How does a small helical protein hold on to a surface that mixes greasy side chains with charged ones? It has to cover the first kind without stranding the second away from water or a partner. The surface here belongs to a putative pre-16S rRNA nuclease from Alphaproteobacteria, and the binder is a 68-residue minibinder with two helices. All structures and binding outcomes below are computed predictions, with no assay behind them.

Target: MHIRNINEINNLIGRGQRVLGLDLGTKTIGLALSDVERIVATPYKSLSRKKFSLNAKELKVITKSENVGALIIGLPMNMDGSFGPAAQSIKDYSKKLAHEDFALISLWDERLSTVAVEKIMIQADLSRKRRSQIVDKLAATFILQGALDLMSTNNI

Starting binder: MNKDERRELIDFLLDFFRRQAKKFSDYIKKRAKNKKGGSREAIRRLYQTRKRFKTAFAEFEAIMEELA

Here is the predicted structure of the unmutated complex.
């Protein structure tokens, strides 16, 4: 199983399947969930970062219980399109998830949002560590909604 | 980031999530009016999701105003 282009997702997942947005942090994974029509993203959960196998198992359980067909993972690329260490780590993690074969995996290029949005989200996390789970879920919501808007674009 | 830039980004994020909450409320109303929108349990789950979203946003708003 390989990482899919975002434009393929609606055609590859089943009618009524939801989409899960992921913000992969160093200590937490922020989750957002779409509705069954894939129109609106809402904050869902925040998971503690653990060994890959444990977090993958948690994600697999969620995809079954919420009928999720695809995971959309935020990818913080440099503005020139190059990968920094964080982006490369996320890409490697995403490839491992794709090999688990429980849902389709797609990356969301975060250059399509303002760069400063990430800065304020990180700054909030640093100043309010106990509240980092709220910030992570809302970051995941922002990521997922951007992807849903693109997936649903109809220019006719 | 200077103080003015931080304020602008905070306002942008707060506005984004306010619009998101309204969009979700409108979605629930549409689903509830249209009986094709699912079972009574499915509608109840949507209202529970809206409640959780409002709680999360209130906490986020408090954090952002402290950073301002």
């Amino acid at each position: 199983m390989h990482i899919r282009n975002i434009n393929e997702i609606n055609n590859l997942i089943g009618r009524g399947q939801r989409v899960l947005g992921l913000d992969l942090g160093t200590k937490t994974i922020g989750l957002a969930l779409s509705d069954v029509e894939r129109i609106v993203a809402t904050p869902y959960k925040s998971l503690s970062r653990k060994k890959f196998s444990l977090n993958a198992k948690e994600l697999k359980v969620i995809t079954k219980s919420e009928n999720v067909g695809a995971l959309i993972i935020g990818l913080p690329m440099n503005m020139d399109g190059s990968f920094g260490p964080a982006a490369q780590s996320i890409k490697d993690y995403s490839k491992k998830l794709a090999h688990e074969d429980f849902a389709l995996i797609s990356l969301w290029d975060e250059r399509l949002s303002t760069v400063a949005v990430e800065k304020i989200m990180i700054q909030a996390d640093l100043s309010r560590k106990r509240r980092s789970q709220i910030v992570d879920k809302l970051a995941a919501t922002f990521i997922l909604q951007g992807a849903l808007d693109l997936m649903s674009t109809n220019n006719i | 980031m200077n103080k003015d830039e931080r304020r602008e980004l905070i306002d942008f994020l707060l506005d984004f999530f306010r619009r998101q909450a309204k969009k979700f409320s409108d979605y629930i109303k549409k689903r509830a009016k249209n009986k094709k929108g699912g079972s009574r349990e499915a509608i109840r789950r949507l209202y529970q999701t809206r409640k959780r979203f409002k709680t999360a946003f209130a906490e986020f708003e408090a954090i952002m105003e402290e950073l301002a």

Each candidate carries substitutions in the binder and is compared with the template, the best design so far.

## Candidate 1

Problem: After K3E+L46N, is the binder predicted to attach better than before?

Solution: No, far less well. Neither K3 in helix 1 nor L46 in helix 2 has a steady target contact, yet the variant finds no reliable placement. The contacts do not explain this, though asparagine is a poor helix former and may unsettle the fold. The starting design remains the template.

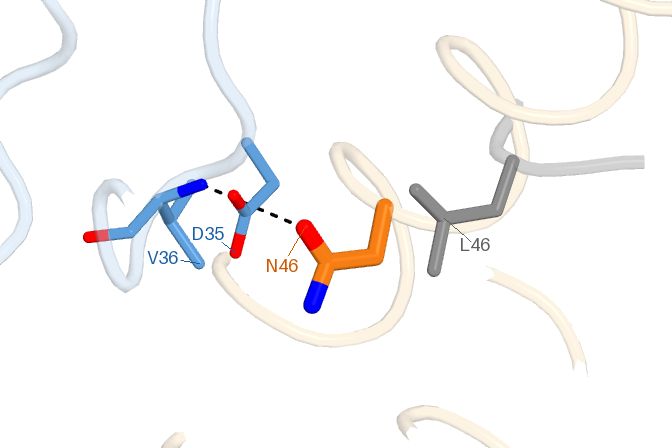
L46N near target D35 and V36, with the old side chain gray, the new one orange and target residues blue. Each close-up shows one of several predicted models, with close polar atoms joined by dashes; the text counts only contacts that most of the models share.

## Candidate 2

Problem: Is F16W+Q20T expected to bind less well than the template?

Solution: Yes, much weaker binding is predicted, with no dependable pose. In helix 1, F16 rests against target F142 and Q145, while Q20 hydrogen-bonds to target Q145 and the backbone of A41. Tryptophan may be too bulky, or threonine too short. Neither is kept.

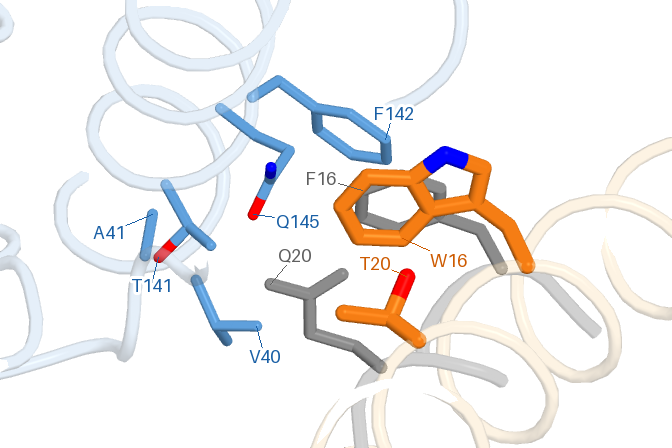
F16W+Q20T with target V40, A41, F142 and Q145.

## Candidate 3

Problem: What is the expected affinity change for K23E+E59N?

Solution: A large decrease. In the template, K23 of helix 1 leans on target V40, and E59 of helix 2 on target I134. The variant cannot be placed with confidence. Reversing one charge and removing another may spoil the electrostatic match, and the pair is dropped.

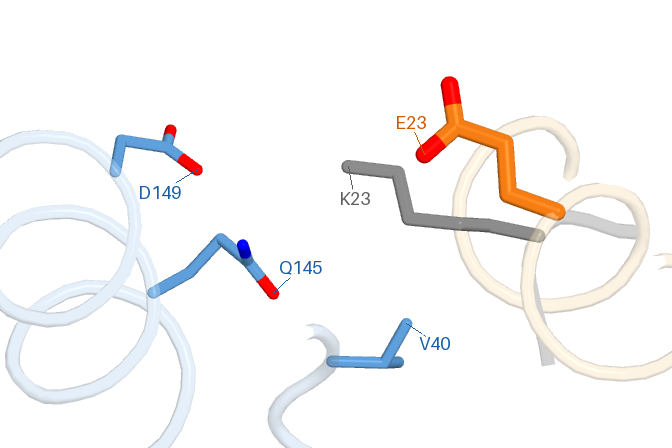
K23E with target V40, Q145 and D149.

## Candidate 4

Problem: Is A56G+I63V bad news for predicted binding?

Solution: Yes, very bad news, and no convincing complex emerges. In helix 2, A56 grazes target P43, I134 and L138, and I63 lies against target R131. Both substitutions remove nonpolar surface, and glycine may also loosen the helix. The template stands.

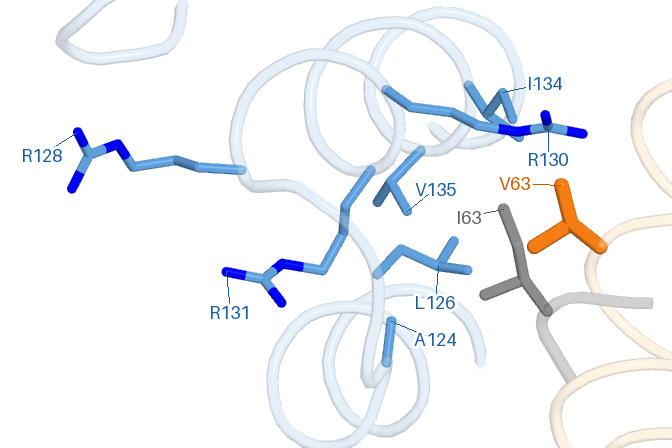
I63V with target R131, I134 and V135.

## Candidate 5

Problem: How does I10L+F12L stack up against the template on predicted binding?

Solution: Far behind it, with its position on the target unresolved. In helix 1, I10 only brushes target I120, whereas F12 sits against target F142. Losing that aromatic pairing is a plausible cause, although the two effects cannot be separated. Both are discarded.

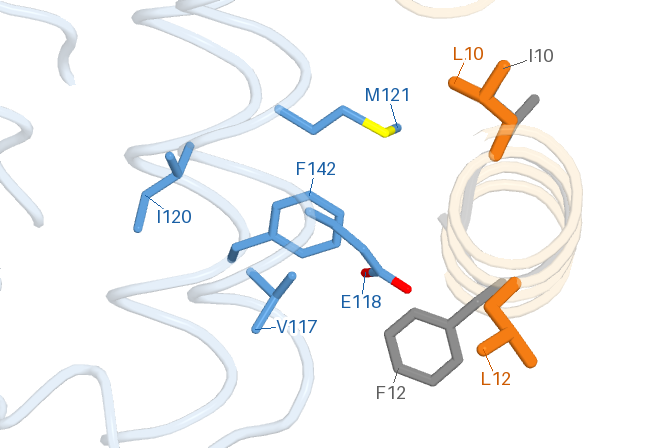
I10L+F12L with target V117, I120 and F142.

## Candidate 6

Problem: Does Q20N+E66K weaken or strengthen the modelled grip?

Solution: Neither, it is essentially unchanged. The shorter N20 still hydrogen-bonds to target Q145 but loses the bond to the target's A41 backbone, which therefore seems dispensable. Binder position 66, in helix 2, makes no steady contact with either charge. The template stays.

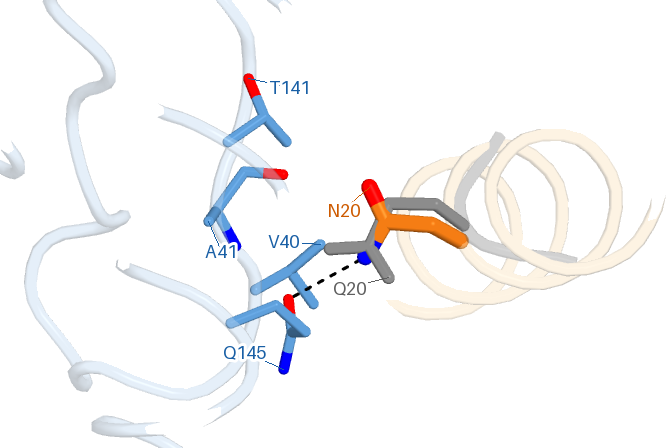
Q20N with target A41 and Q145.

## Candidate 7

Problem: After F60L+M64F, is the binder predicted to attach better?

Solution: No, less well. In helix 2, F60 spans target M121, V135 and L138, while L60 reaches only L138. Position 64 trades target I120 for M121 and L138. The pose shifts, and binder F12 leaves target F142. A ring one turn along apparently does not replace the original, so neither substitution is retained.

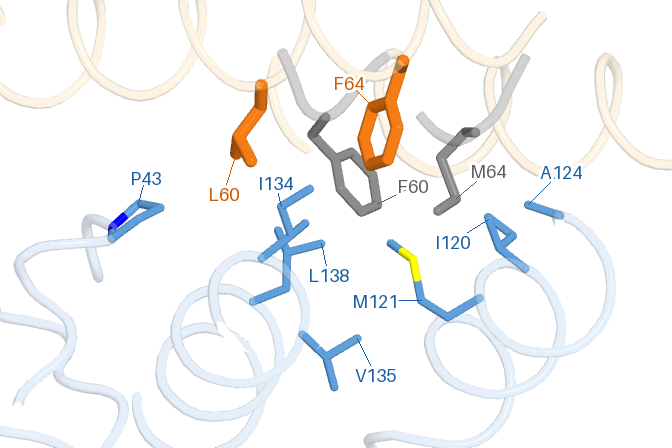
F60L+M64F with target I120, M121, V135 and L138.

## Candidate 8

Problem: Is Q20N+I63F expected to bind less well than the template?

Solution: No, better binding is predicted. Where I63 meets only target R131, F63 also covers the nonpolar I134 and V135. N20 touches target Q145 without hydrogen-bonding. The binder resettles, bringing its F17 onto target P43 and its F24 off target T42. Since Q20N changes little in candidate 6, the new ring is the likelier contributor, though it is never tested alone. This becomes the template.

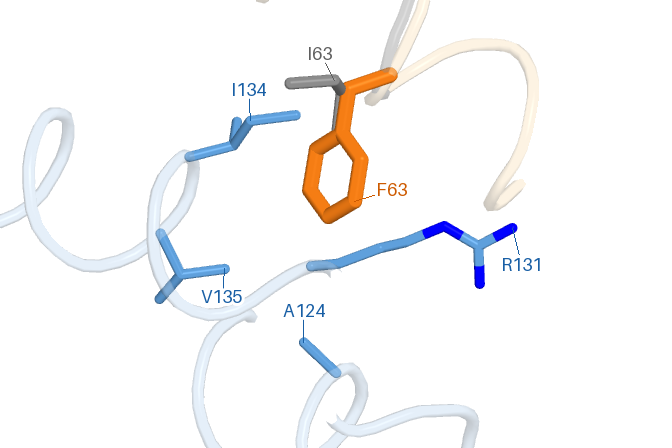
I63F with target R131, I134 and V135, the old binder laid onto the new pose.

## Candidate 9

Problem: What is the expected affinity change for L13V+R45L?

Solution: An increase. In helix 1, L13 touches target A116, I120 and F142, while the smaller V13 touches L138 instead. Position 45, in helix 2, meets target V36 before and after, but leucine offers that valine a wholly nonpolar partner. Binder K23 also gains contact with target I39. Either substitution could be responsible, and both go into the new template.

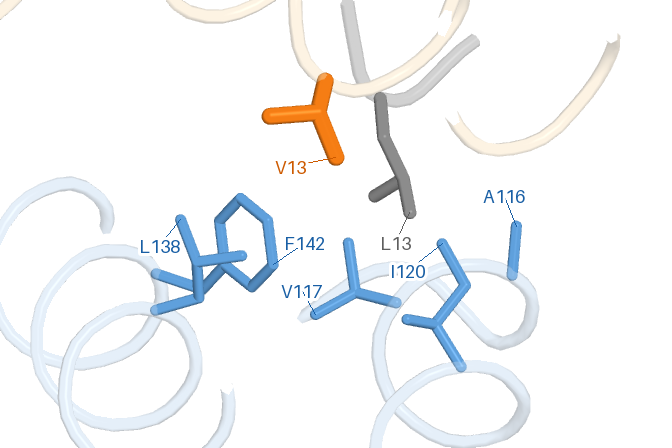
L13V with target A116, I120, L138 and F142.

## Candidate 10

Problem: Is T49G+A62E bad news for predicted binding?

Solution: No, neither good nor bad. In helix 2, glycine gives up T49's faint contact with target V40 and T42, and position 62 has no steady partner either way. Binder R52 leaves target T42 and forms a salt bridge with target E66, which may offset the losses. The template is unchanged.

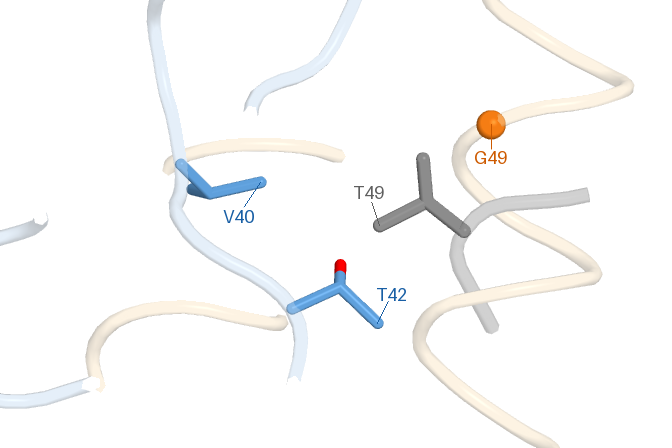
T49G with target V40 and T42.

## Candidate 11

Problem: How does K23E+R52D stack up against the template on predicted binding?

Solution: Far behind it, with no trustworthy pose. The template's K23 lies along target I39 and forms a salt bridge with target D149, while R52 in helix 2 rests on target T42. Two new acids probably meet repulsion from target D149 and E66. The pair is rejected.

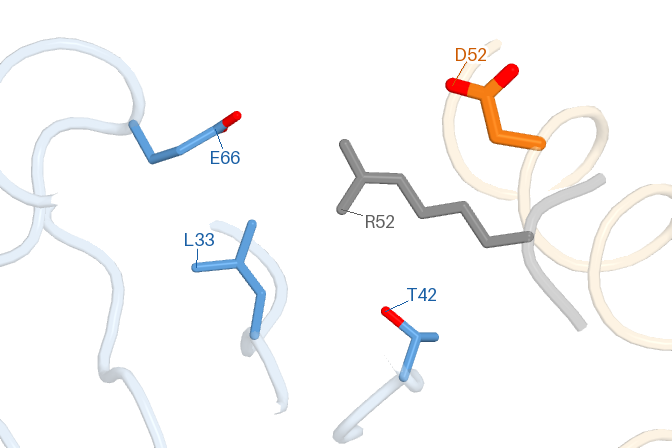
R52D with target L33, T42 and E66, the variant laid onto the earlier design's pose.

## Candidate 12

Problem: Does E59R+F63L weaken or strengthen the modelled grip?

Solution: It weakens it greatly, leaving the placement uncertain. The template's E59 touches target I134 and pairs with target K137, so arginine would put like charges together. Leucine also shrinks the side chain that covers target R131, S132, I134 and V135. Neither is carried forward.

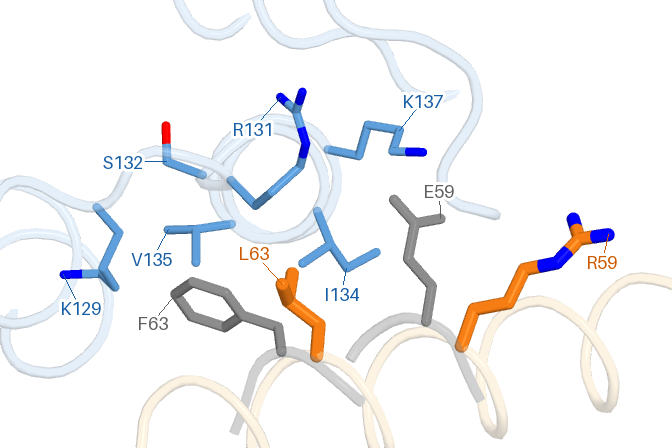
E59R+F63L with target R131, I134, V135 and K137, the variant laid onto the earlier design's pose.

## Candidate 13

Problem: After F17L+R52E, is the binder predicted to attach better?

Solution: No, less well. F17 in helix 1 bridges target P43 and L138, but L17 merely skims L138. E52 hardly reaches target R18 and T42, and the pose shifts. Thinner packing at both positions may explain the loss, and the template holds.

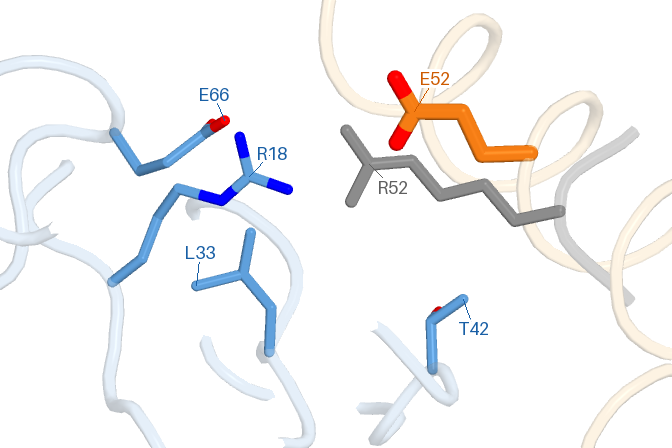
R52E with target R18, T42 and E66.

## Candidate 14

Problem: Is L9Q+F63L expected to bind less well than the template?

Solution: No, comparable binding is predicted. Position 9 in helix 1 moves from target I120 to K119, and L63 keeps only target I134. In the shifted pose, binder V13 gains target F142, and binder L46 gains target D35 and V36, perhaps in compensation. The ring at 63 is thus not indispensable, which casts suspicion on E59R in candidate 12. The template stays.

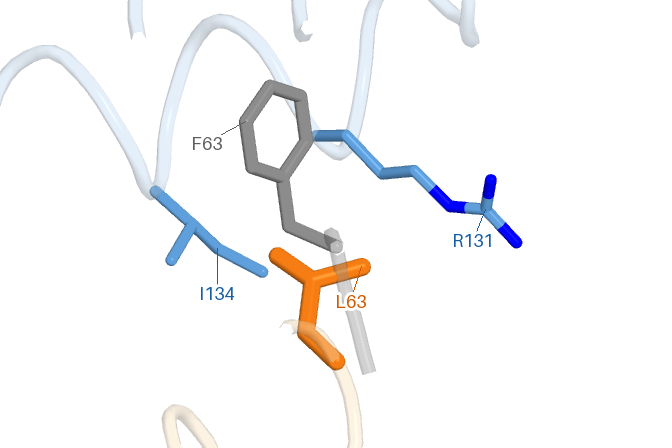
F63L with target R131 and I134, the old binder laid onto the new pose.

## Candidate 15

Problem: What is the expected affinity change for F12A+F17N?

Solution: A large decrease, and no credible pose. The template's F12 covers target V117, I120 and F142, and F17 covers target P43 and L138. A methyl group and a small polar amide probably leave much of that greasy surface bare. Both are set aside.

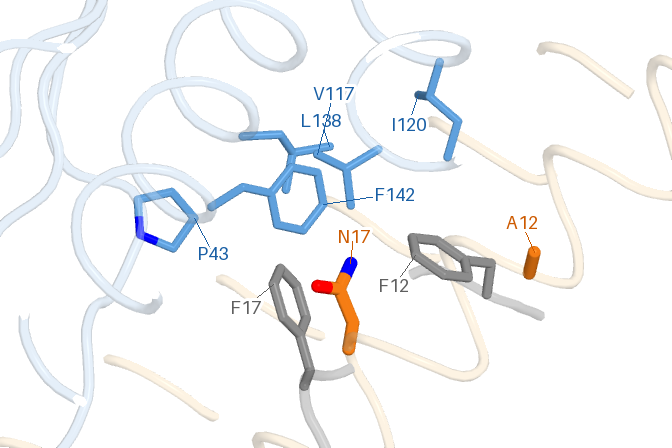
F12A+F17N with target P43, V117, I120, L138 and F142, the variant laid onto the earlier design's pose.

## Candidate 16

Problem: Is F24L+L67A bad news for predicted binding?

Solution: Yes, it is. F24 in helix 1 spreads across target D35, I39 and V40, while L24 keeps only V40. Binder N20 also slips from target Q145. Position 67 in helix 2 has no steady contact before or after, so the lost ring is the likelier cause. The pair is not adopted.

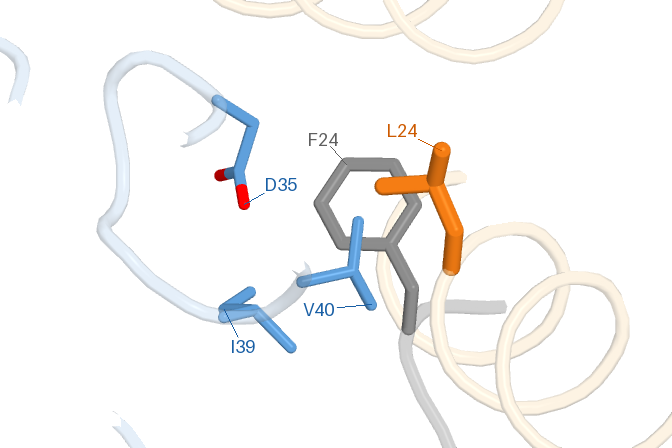
F24L with target D35, I39 and V40.

## What the target wants

The best design is candidate 9, which carries L13V+Q20N+R45L+I63F. It is predicted to bind far better than the start, with a confidently modelled interface.

Final binder: MNKDERRELIDFVLDFFRRNAKKFSDYIKKRAKNKKGGSREAIRLLYQTRKRFKTAFAEFEAFMEELA

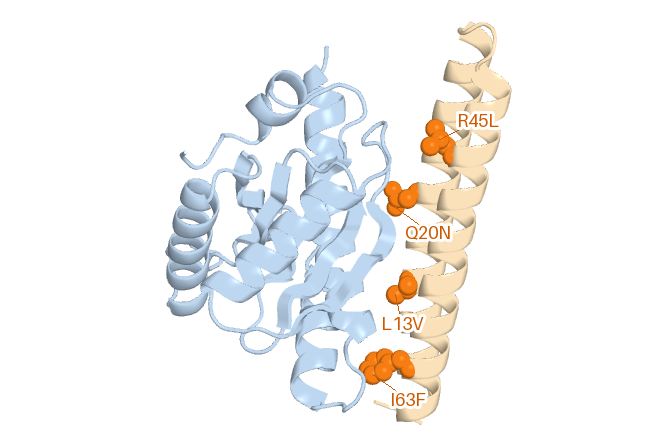
The final complex, with the target pale blue, the binder pale orange and side chains that differ from the start as orange spheres.

The predictions favor phenylalanines spread over the target's nonpolar surface. Binder F12 and F16 meet target F142, binder F17 and F60 meet target L138, and binder F24 covers the target loop at I39 and V40. A ring at binder 63, over target I134 and V135, is favored too, although leucine can serve in one context. Valine at binder 13 and leucine at 45 suit target L138 and V36, and an amide side chain at binder 20 suits target Q145.

Among charges, the predictions favor binder K23 opposite target D149, binder E59 opposite target K137, and arginine over an acid at binder 52. They disfavor reversing those charges, shrinking the rings at binder 12, 17, 24 or 60, and enlarging the one at 16. Because every candidate changes two positions, these preferences are inferred from pairs.